Binder variants against bacterial ribosomal protein bS6

The starting design is a 63-residue helical minibinder that lays its second and third helices across the beta strands of bS6, a protein of the bacterial small ribosomal subunit. All structures and outcomes here are computed predictions, and real binding may differ.

Target sequence: MRRYETILIAHVDLPEDELTTLIDRYSAVVTGQKGILVKVERWGKRRLAYLINKQARGFYILIDYAGESAVVNELERNFKIDDKILKFMTVLQDNAVDAGALQKEIEEAAKKTEKKEDIKVTASTPPPPAAPDKSPEPMAAEIQQPVPEETETDVKGGN

Starting binder: PSLEDVALRMYRELKKARSPDELFRLARKYSNMGYKNAARLSMIMLSEPGPPEEEFVRYFMQQ

In silico complex, binder last:
Amino acid sequence: MRRYETILIAHVDLPEDELTTLIDRYSAVVTGQKGILVKVERWGKRRLAYLINKQARGFYILIDYAGESAVVNELERNFKIDDKILKFMTVLQDNAVDAGALQKEIEEAAKKTEKKEDIKVTASTPPPPAAPDKSPEPMAAEIQQPVPEETETDVKGGN
Amino acid sequence: PSLEDVALRMYRELKKARSPDELFRLARKYSNMGYKNAARLSMIMLSEPGPPEEEFVRYFMQQ
């Protein structure tokens, strides 16, 4: 079987629960096609340097998985008909991986993480650039107490 | 060419790209040459602001 990476850009306006449902559904496509899901990374909301389908922002998701070409074909077929997906790209990362060895490696990594509690921070992915623009719906945001900041200094003294 | 020289060349090409399709073409070009993190870096360069040159090169060197 082969190892792939798919990077997709989803609509940024999706509520978090819809986004989670979307990610879970595509993860199930991988496993339903007898693929092995290695990891899913949420890179978050990002401003795009170019418009894609007239959108200037998107939500980046990376899916790392292995399987036969049928997994890729079915996954990309679902992306093409999903209007919540702005863009996607799949690249071959390894031409031949042993499914048993990969599964064992994933299981061993998971056991190490649990045994060591929470040490292994962040070792791998490029840091997502900006924090997302928190676009909550707080009507009071613009009224947050203005801190009296202008201080003294206006005294230009005449002299 | 050293690995750092390749990283700098790729960074310059991505900075000059004028469309998402050009970024995708560059991503595939470098992925086909064997640079396994090229597609990730190209997709990150699609965001604004993209990573600064030093950060790009550092990540690229971690093949």

On binder helix 2, P20 and L23 lie against the target loop around Y50, while F24 and A27 cover target M89. Binder D21 forms a salt bridge with target K87, and R28 hydrogen-bonds to the backbone of target T90. On helix 3, A39 meets target V91, R40 pairs with target E5, M43 rests on target I7, I9 and M89, and I44 leans on target W43. Each variant is made from, and compared with, the best design so far, which I call the template.

1. R28->I/R40->Y is predicted to impair binding. The variant has no reliable placement on the target, so only the old contacts offer clues. Isoleucine cannot reproduce the hydrogen bond from binder R28 to the target T90 backbone, and tyrosine lacks the charge that pairs R40 with target E5. Either loss could be responsible, and neither edit is kept.

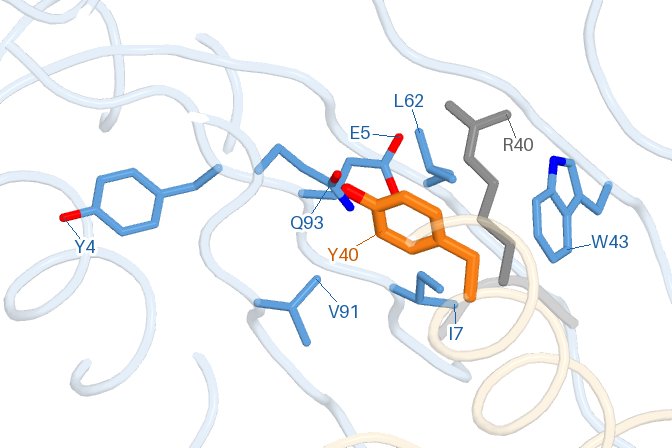
R40->Y, with the variant laid onto the template's pose, showing the old side chain in gray, the new one in orange and target residues including E5, I7, W43 and L62 in blue. Only one of the repeated predictions is pictured each time, with dashes for its possible hydrogen bonds; the description keeps to bonds found in a majority of the models.

2. N32->D/G50->E leaves predicted binding about the same. Neither binder position, one in helix 2 and one in a loop, makes a lasting target contact before or after, which probably explains why the added negative charges matter little. Binder R28 picks up contact with target M89 without evident benefit. The template stays.

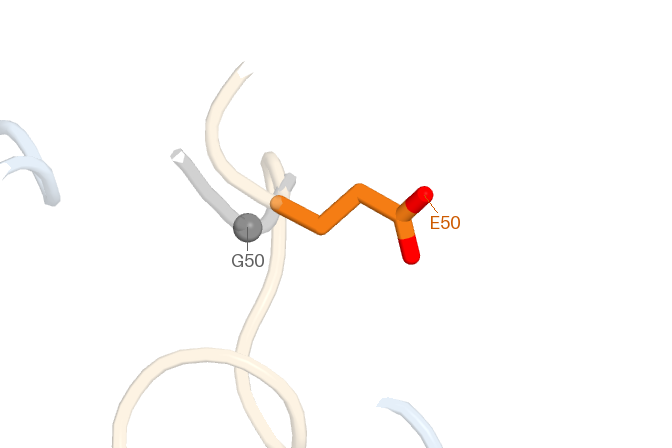
G50->E, with no target residue near enough to be drawn.

3. With K36->Y, the prediction is impaired binding. In the template, this binder loop residue hydrogen-bonds to target Q93 through its own backbone and also bonds to the Q93 backbone. Tyrosine keeps the former bond and lies against target L92 and Q93, but the latter disappears and the binder shifts. The added surface apparently does not make up for the lost polar contact, so lysine stays.

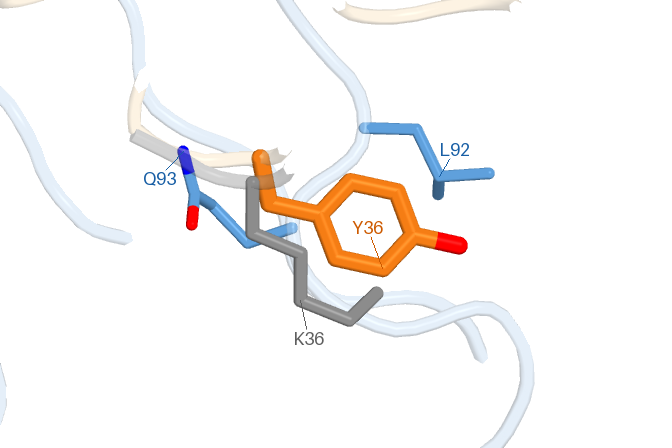
K36->Y beside target L92 and Q93, with the old binder laid onto the new pose.

4. L46->R is expected to impair binding and is dropped. Binder L46, in helix 3, touches target Y50 and makes a backbone-to-backbone hydrogen bond with target A49. No trustworthy arrangement emerges for the variant, but a long, charged side chain plausibly fits badly where leucine tucks against this loop.

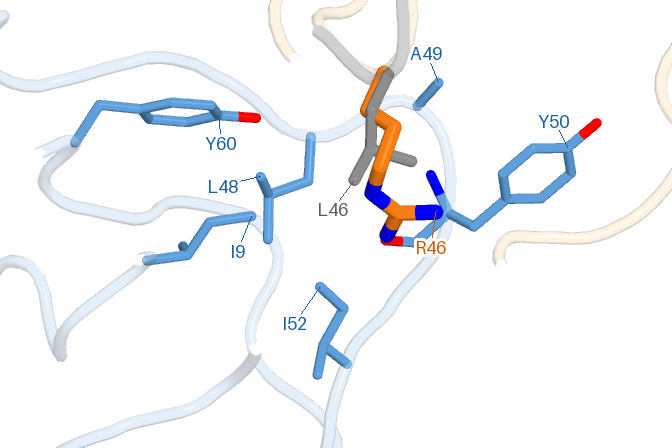
L46->R among target I9, L48, A49, Y50, I52 and Y60.

5. P20->A/P51->Y is predicted to improve binding greatly. At the start of helix 2, proline touches target Y50 and I52, whereas alanine touches only I52. The binder resettles, bringing F24 against target I9, R28 against target M89 and L46 against target L48. In exchange it gives up some contacts, including the backbone hydrogen bond between binder E48 and target R47. A smaller residue at 20 may let the helix seat better. Binder position 51 has no persistent target contact as either residue, but it could act through the fold, so the credit cannot be divided. Both edits enter the template.

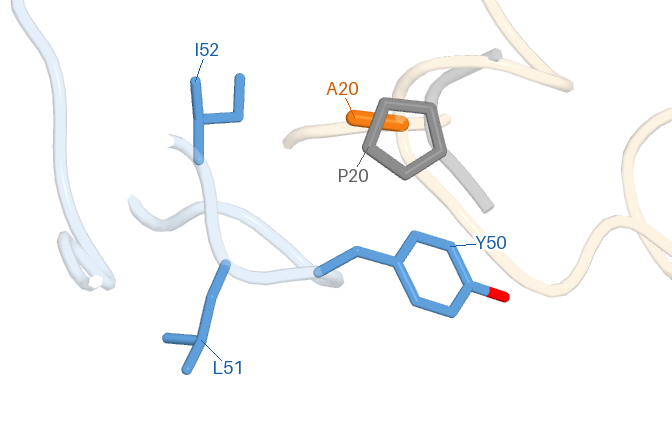
P20->A next to target Y50, L51 and I52.

6. For S19->M/A20->R, binding is predicted to be severely impaired. Binder position 19 only grazes target Y50 either way. Arginine at 20 trades target I52 for Y50, and the binder moves, breaking its salt bridges from D21 to target K87 and from R40 to target E41. Binder F24 also leaves target I9. Too much bulk at 20 is a likely cause, though that edit is not tested alone. The template is unchanged.

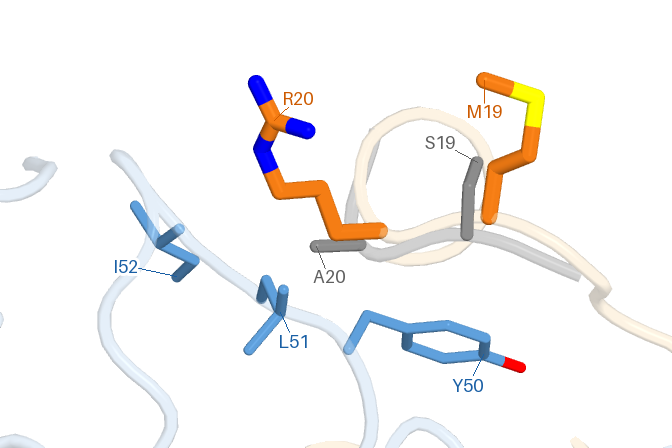
S19->M/A20->R near target Y50, L51 and I52, with the old binder laid onto the new pose.

7. K16->R/L23->I improves predicted binding. Binder position 16, in helix 1, has no regular partner on the target before or after, and isoleucine at 23 meets target Y50 as leucine does. The pose adjusts so that binder R28 hydrogen-bonds to the target T90 backbone again, although R40 also comes near the like charge of target K39. The branching of isoleucine may alter how helix 2 sits, but the contacts do not show which edit helps. Both are carried forward.

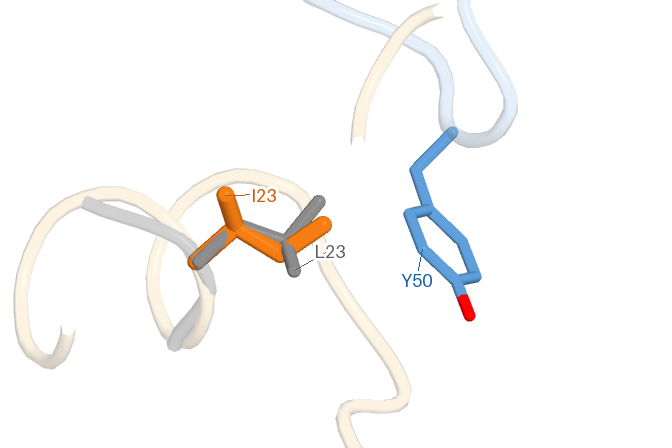
L23->I beside target Y50.

8. R18->P/M43->V is predicted to impair binding sharply. Valine still touches target I7 and Y60, but the hydrogen bond from the binder backbone at 43 to Y60 is gone. Binder F24 loses target I9, R28 loses its packing against target M89, and R40 loses its salt bridge to target E41. New hydrogen bonds from binder S47 to the target do not compensate. Valine is shorter and less comfortable in a helix than methionine, while proline may distort the binder loop at 18, which only skims target Y50. Either could contribute, and both are discarded.

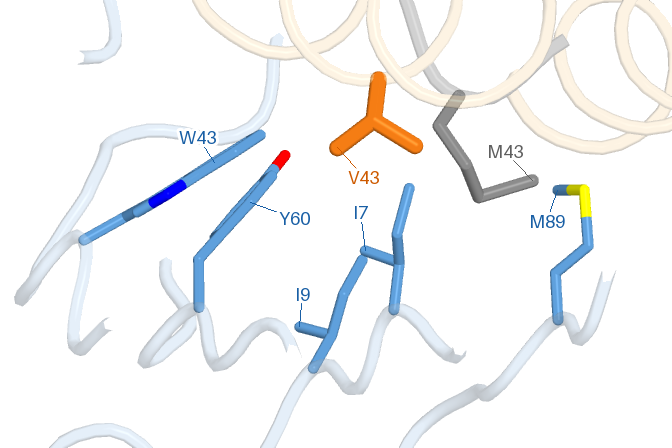
M43->V among target I7, I9, W43, Y60 and M89.

9. S19->Y/A20->M impairs modelled binding, so the template stands. Even as tyrosine, binder position 19 hardly reaches target Y50. Methionine at 20 extends beyond target I52 to Y50 and K87, yet the binder shifts, its D21 salt bridge to K87 breaks, and F24 leaves target I9. The same losses accompany arginine at 20, suggesting that a long side chain here gains contacts at its neighbours' expense.

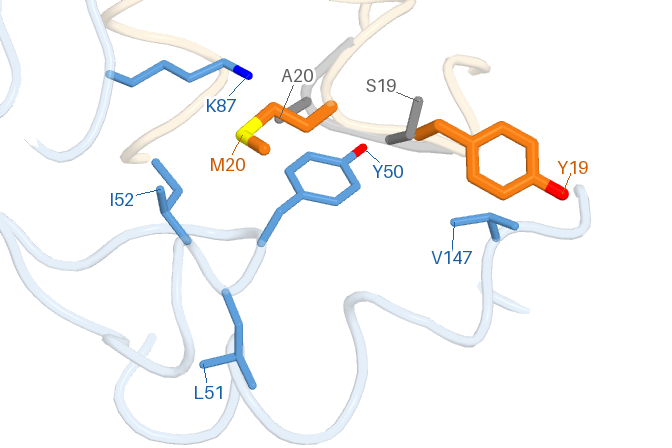
S19->Y/A20->M near target Y50, L51, I52 and K87, with the old binder laid onto the new pose.

10. On its own, F24->M is predicted to impair binding. The phenylalanine on helix 2 spans target I9, K87 and M89, while methionine reaches only M89. As the pose changes, binder I23 loses target Y50 and R40 loses its salt bridge to target E41. Both side chains are hydrophobic, so the breadth and rigidity of the ring seem to be what counts. F24 stays.

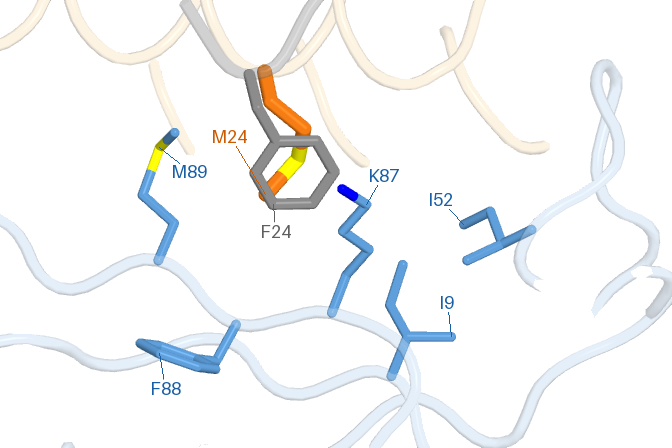
F24->M with target I9, I52, K87, F88 and M89.

11. R40->F/M43->W brings a large predicted impairment of binding. Binder R40 does two jobs, laying its chain against target W43 and L62 and pairing its charge with target E5 and E41. Phenylalanine touches target W43 and T125 but cannot form salt bridges. Tryptophan at binder position 43 adds target I9 and M89 but loses the backbone hydrogen bond to target Y60, and binder F24 comes away from I9. Lost charge pairing and crowding are both plausible causes. Neither edit is kept.

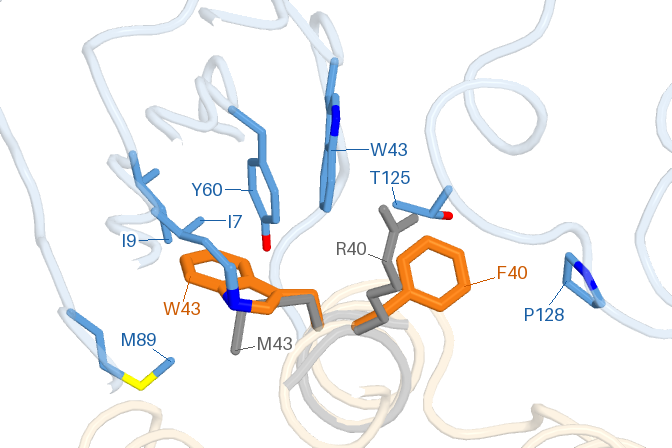
R40->F/M43->W near target I7, I9, W43, Y60, M89 and T125, with the old binder laid onto the new pose.

12. A39->W is expected to impair binding heavily. Alanine on helix 3 touches only target V91. Tryptophan also reaches target E5, I7 and L62 and hydrogen-bonds to E5, but the binder shifts and its R40 loses L62. The large ring probably intrudes on space that the neighbouring arginine uses, so more contact need not mean a better fit. The edit is dropped.

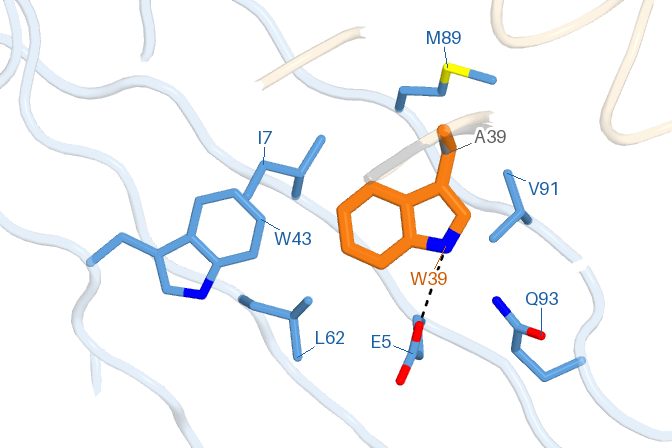
A39->W near target E5, I7, L62 and V91, with the old binder laid onto the new pose.

13. R18->K makes no appreciable difference to predicted binding. Both residues are positively charged and only brush target Y50 from a binder loop. The pose moves and binder R40 draws away from the like charge of target K39, with no evident gain. The template keeps R18.

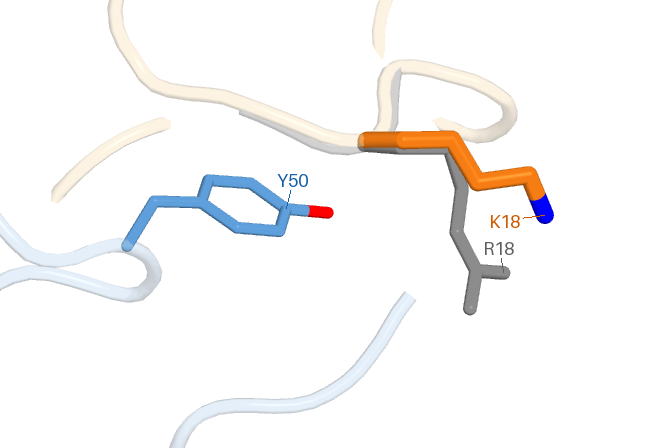
R18->K beside target Y50, with the old binder laid onto the new pose.

14. A39->L is predicted to improve binding and joins the template. Leucine keeps target V91 and adds E5, I7 and M89. Unlike tryptophan, it leaves binder R40 against target L62, so it appears to fill the space beyond alanine without overfilling it. Binder A27 loses target M89, and M43 loses its backbone hydrogen bond to target Y60. That bond also disappears with tryptophan at 39, so its loss cannot explain the opposite outcomes.

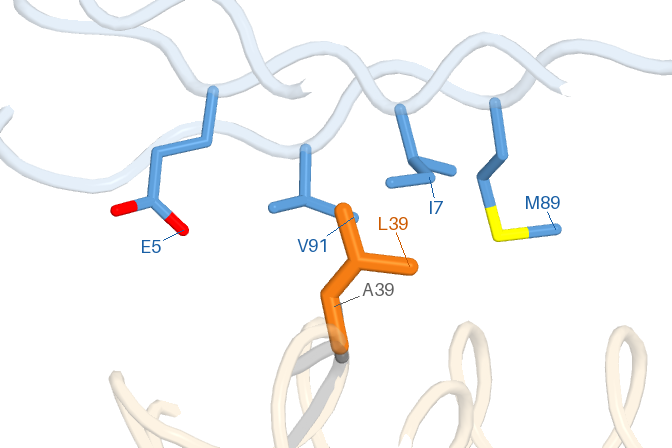
A39->L among target E5, I7, M89 and V91, with the old binder laid onto the new pose.

15. After E22->A, predicted binding is essentially unchanged. This helix 2 position has no consistent target contact as either residue, so its charge seems dispensable. The pose shifts and binder Y59 loses target P126 at no apparent cost. The edit is not carried forward.

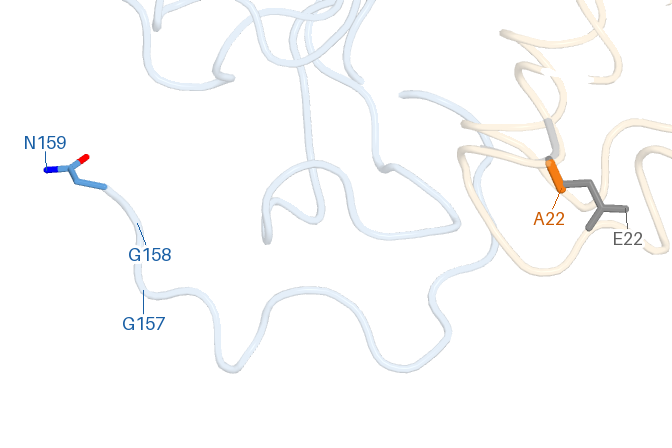
E22->A with target G157, G158 and N159.

16. S19->Y/I44->Y is predicted to impair binding substantially, and the template stays. No dependable pose is available for the variant. In the template, binder S19 scarcely meets target Y50, while I44 fits against target W43 and P129, where tyrosine may be too large. However, S19->Y also appears in variant 9, which likewise fares worse, so it cannot be assumed harmless.

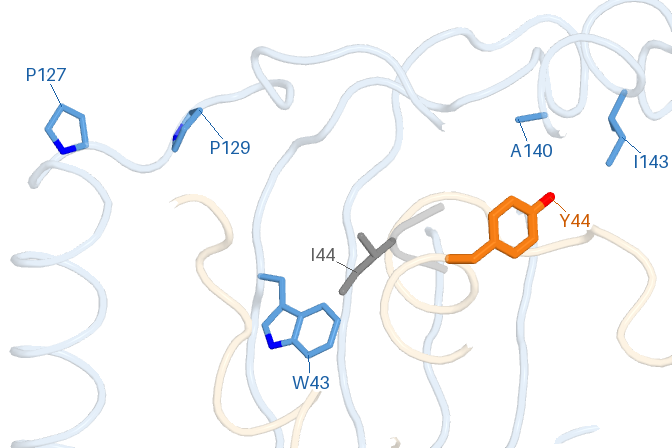
I44->Y near target W43, P127, P129, A140 and I143.

The best design overall is variant 14, which carries K16->R/P20->A/L23->I/A39->L/P51->Y and is predicted to bind far better than the start, with a confidently modelled interface.

Final binder: PSLEDVALRMYRELKRARSADEIFRLARKYSNMGYKNALRLSMIMLSEPGYPEEEFVRYFMQQ

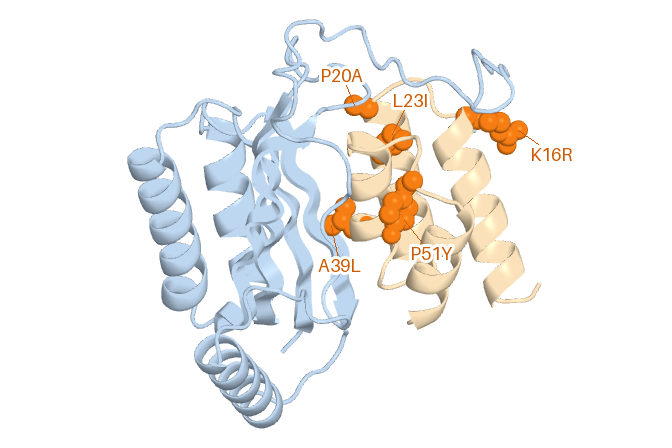
The whole final complex, with the target in pale blue, the binder in pale orange and the side chains that differ from the start as orange spheres.

Against this target, the predictions favor well-sized hydrophobic side chains over the strand surface around target I7, M89 and V91. The clearest evidence comes from single edits: binder position 24 prefers phenylalanine to methionine, and position 39 prefers leucine to alanine, with tryptophan far behind. Toward the target loop from L48 to I52, the favored binder has leucine at 46, alanine at 20 and isoleucine at 23. It also keeps M43 and I44 beside target W43. The preferences at 20, 23, 43 and 44 rest on paired edits and are less certain.

Around that core, the predictions favor keeping the polar contacts: binder D21 with target K87, R28 with the target T90 backbone, K36 with target Q93, and R40 with target E5 and E41. They argue against long side chains at binder position 20, aromatic replacements at 36, 40, 43 or 44, and arginine at 46. Changes of charge at binder positions 22, 32 and 50, which have no stable contact with the target, are predicted to do little.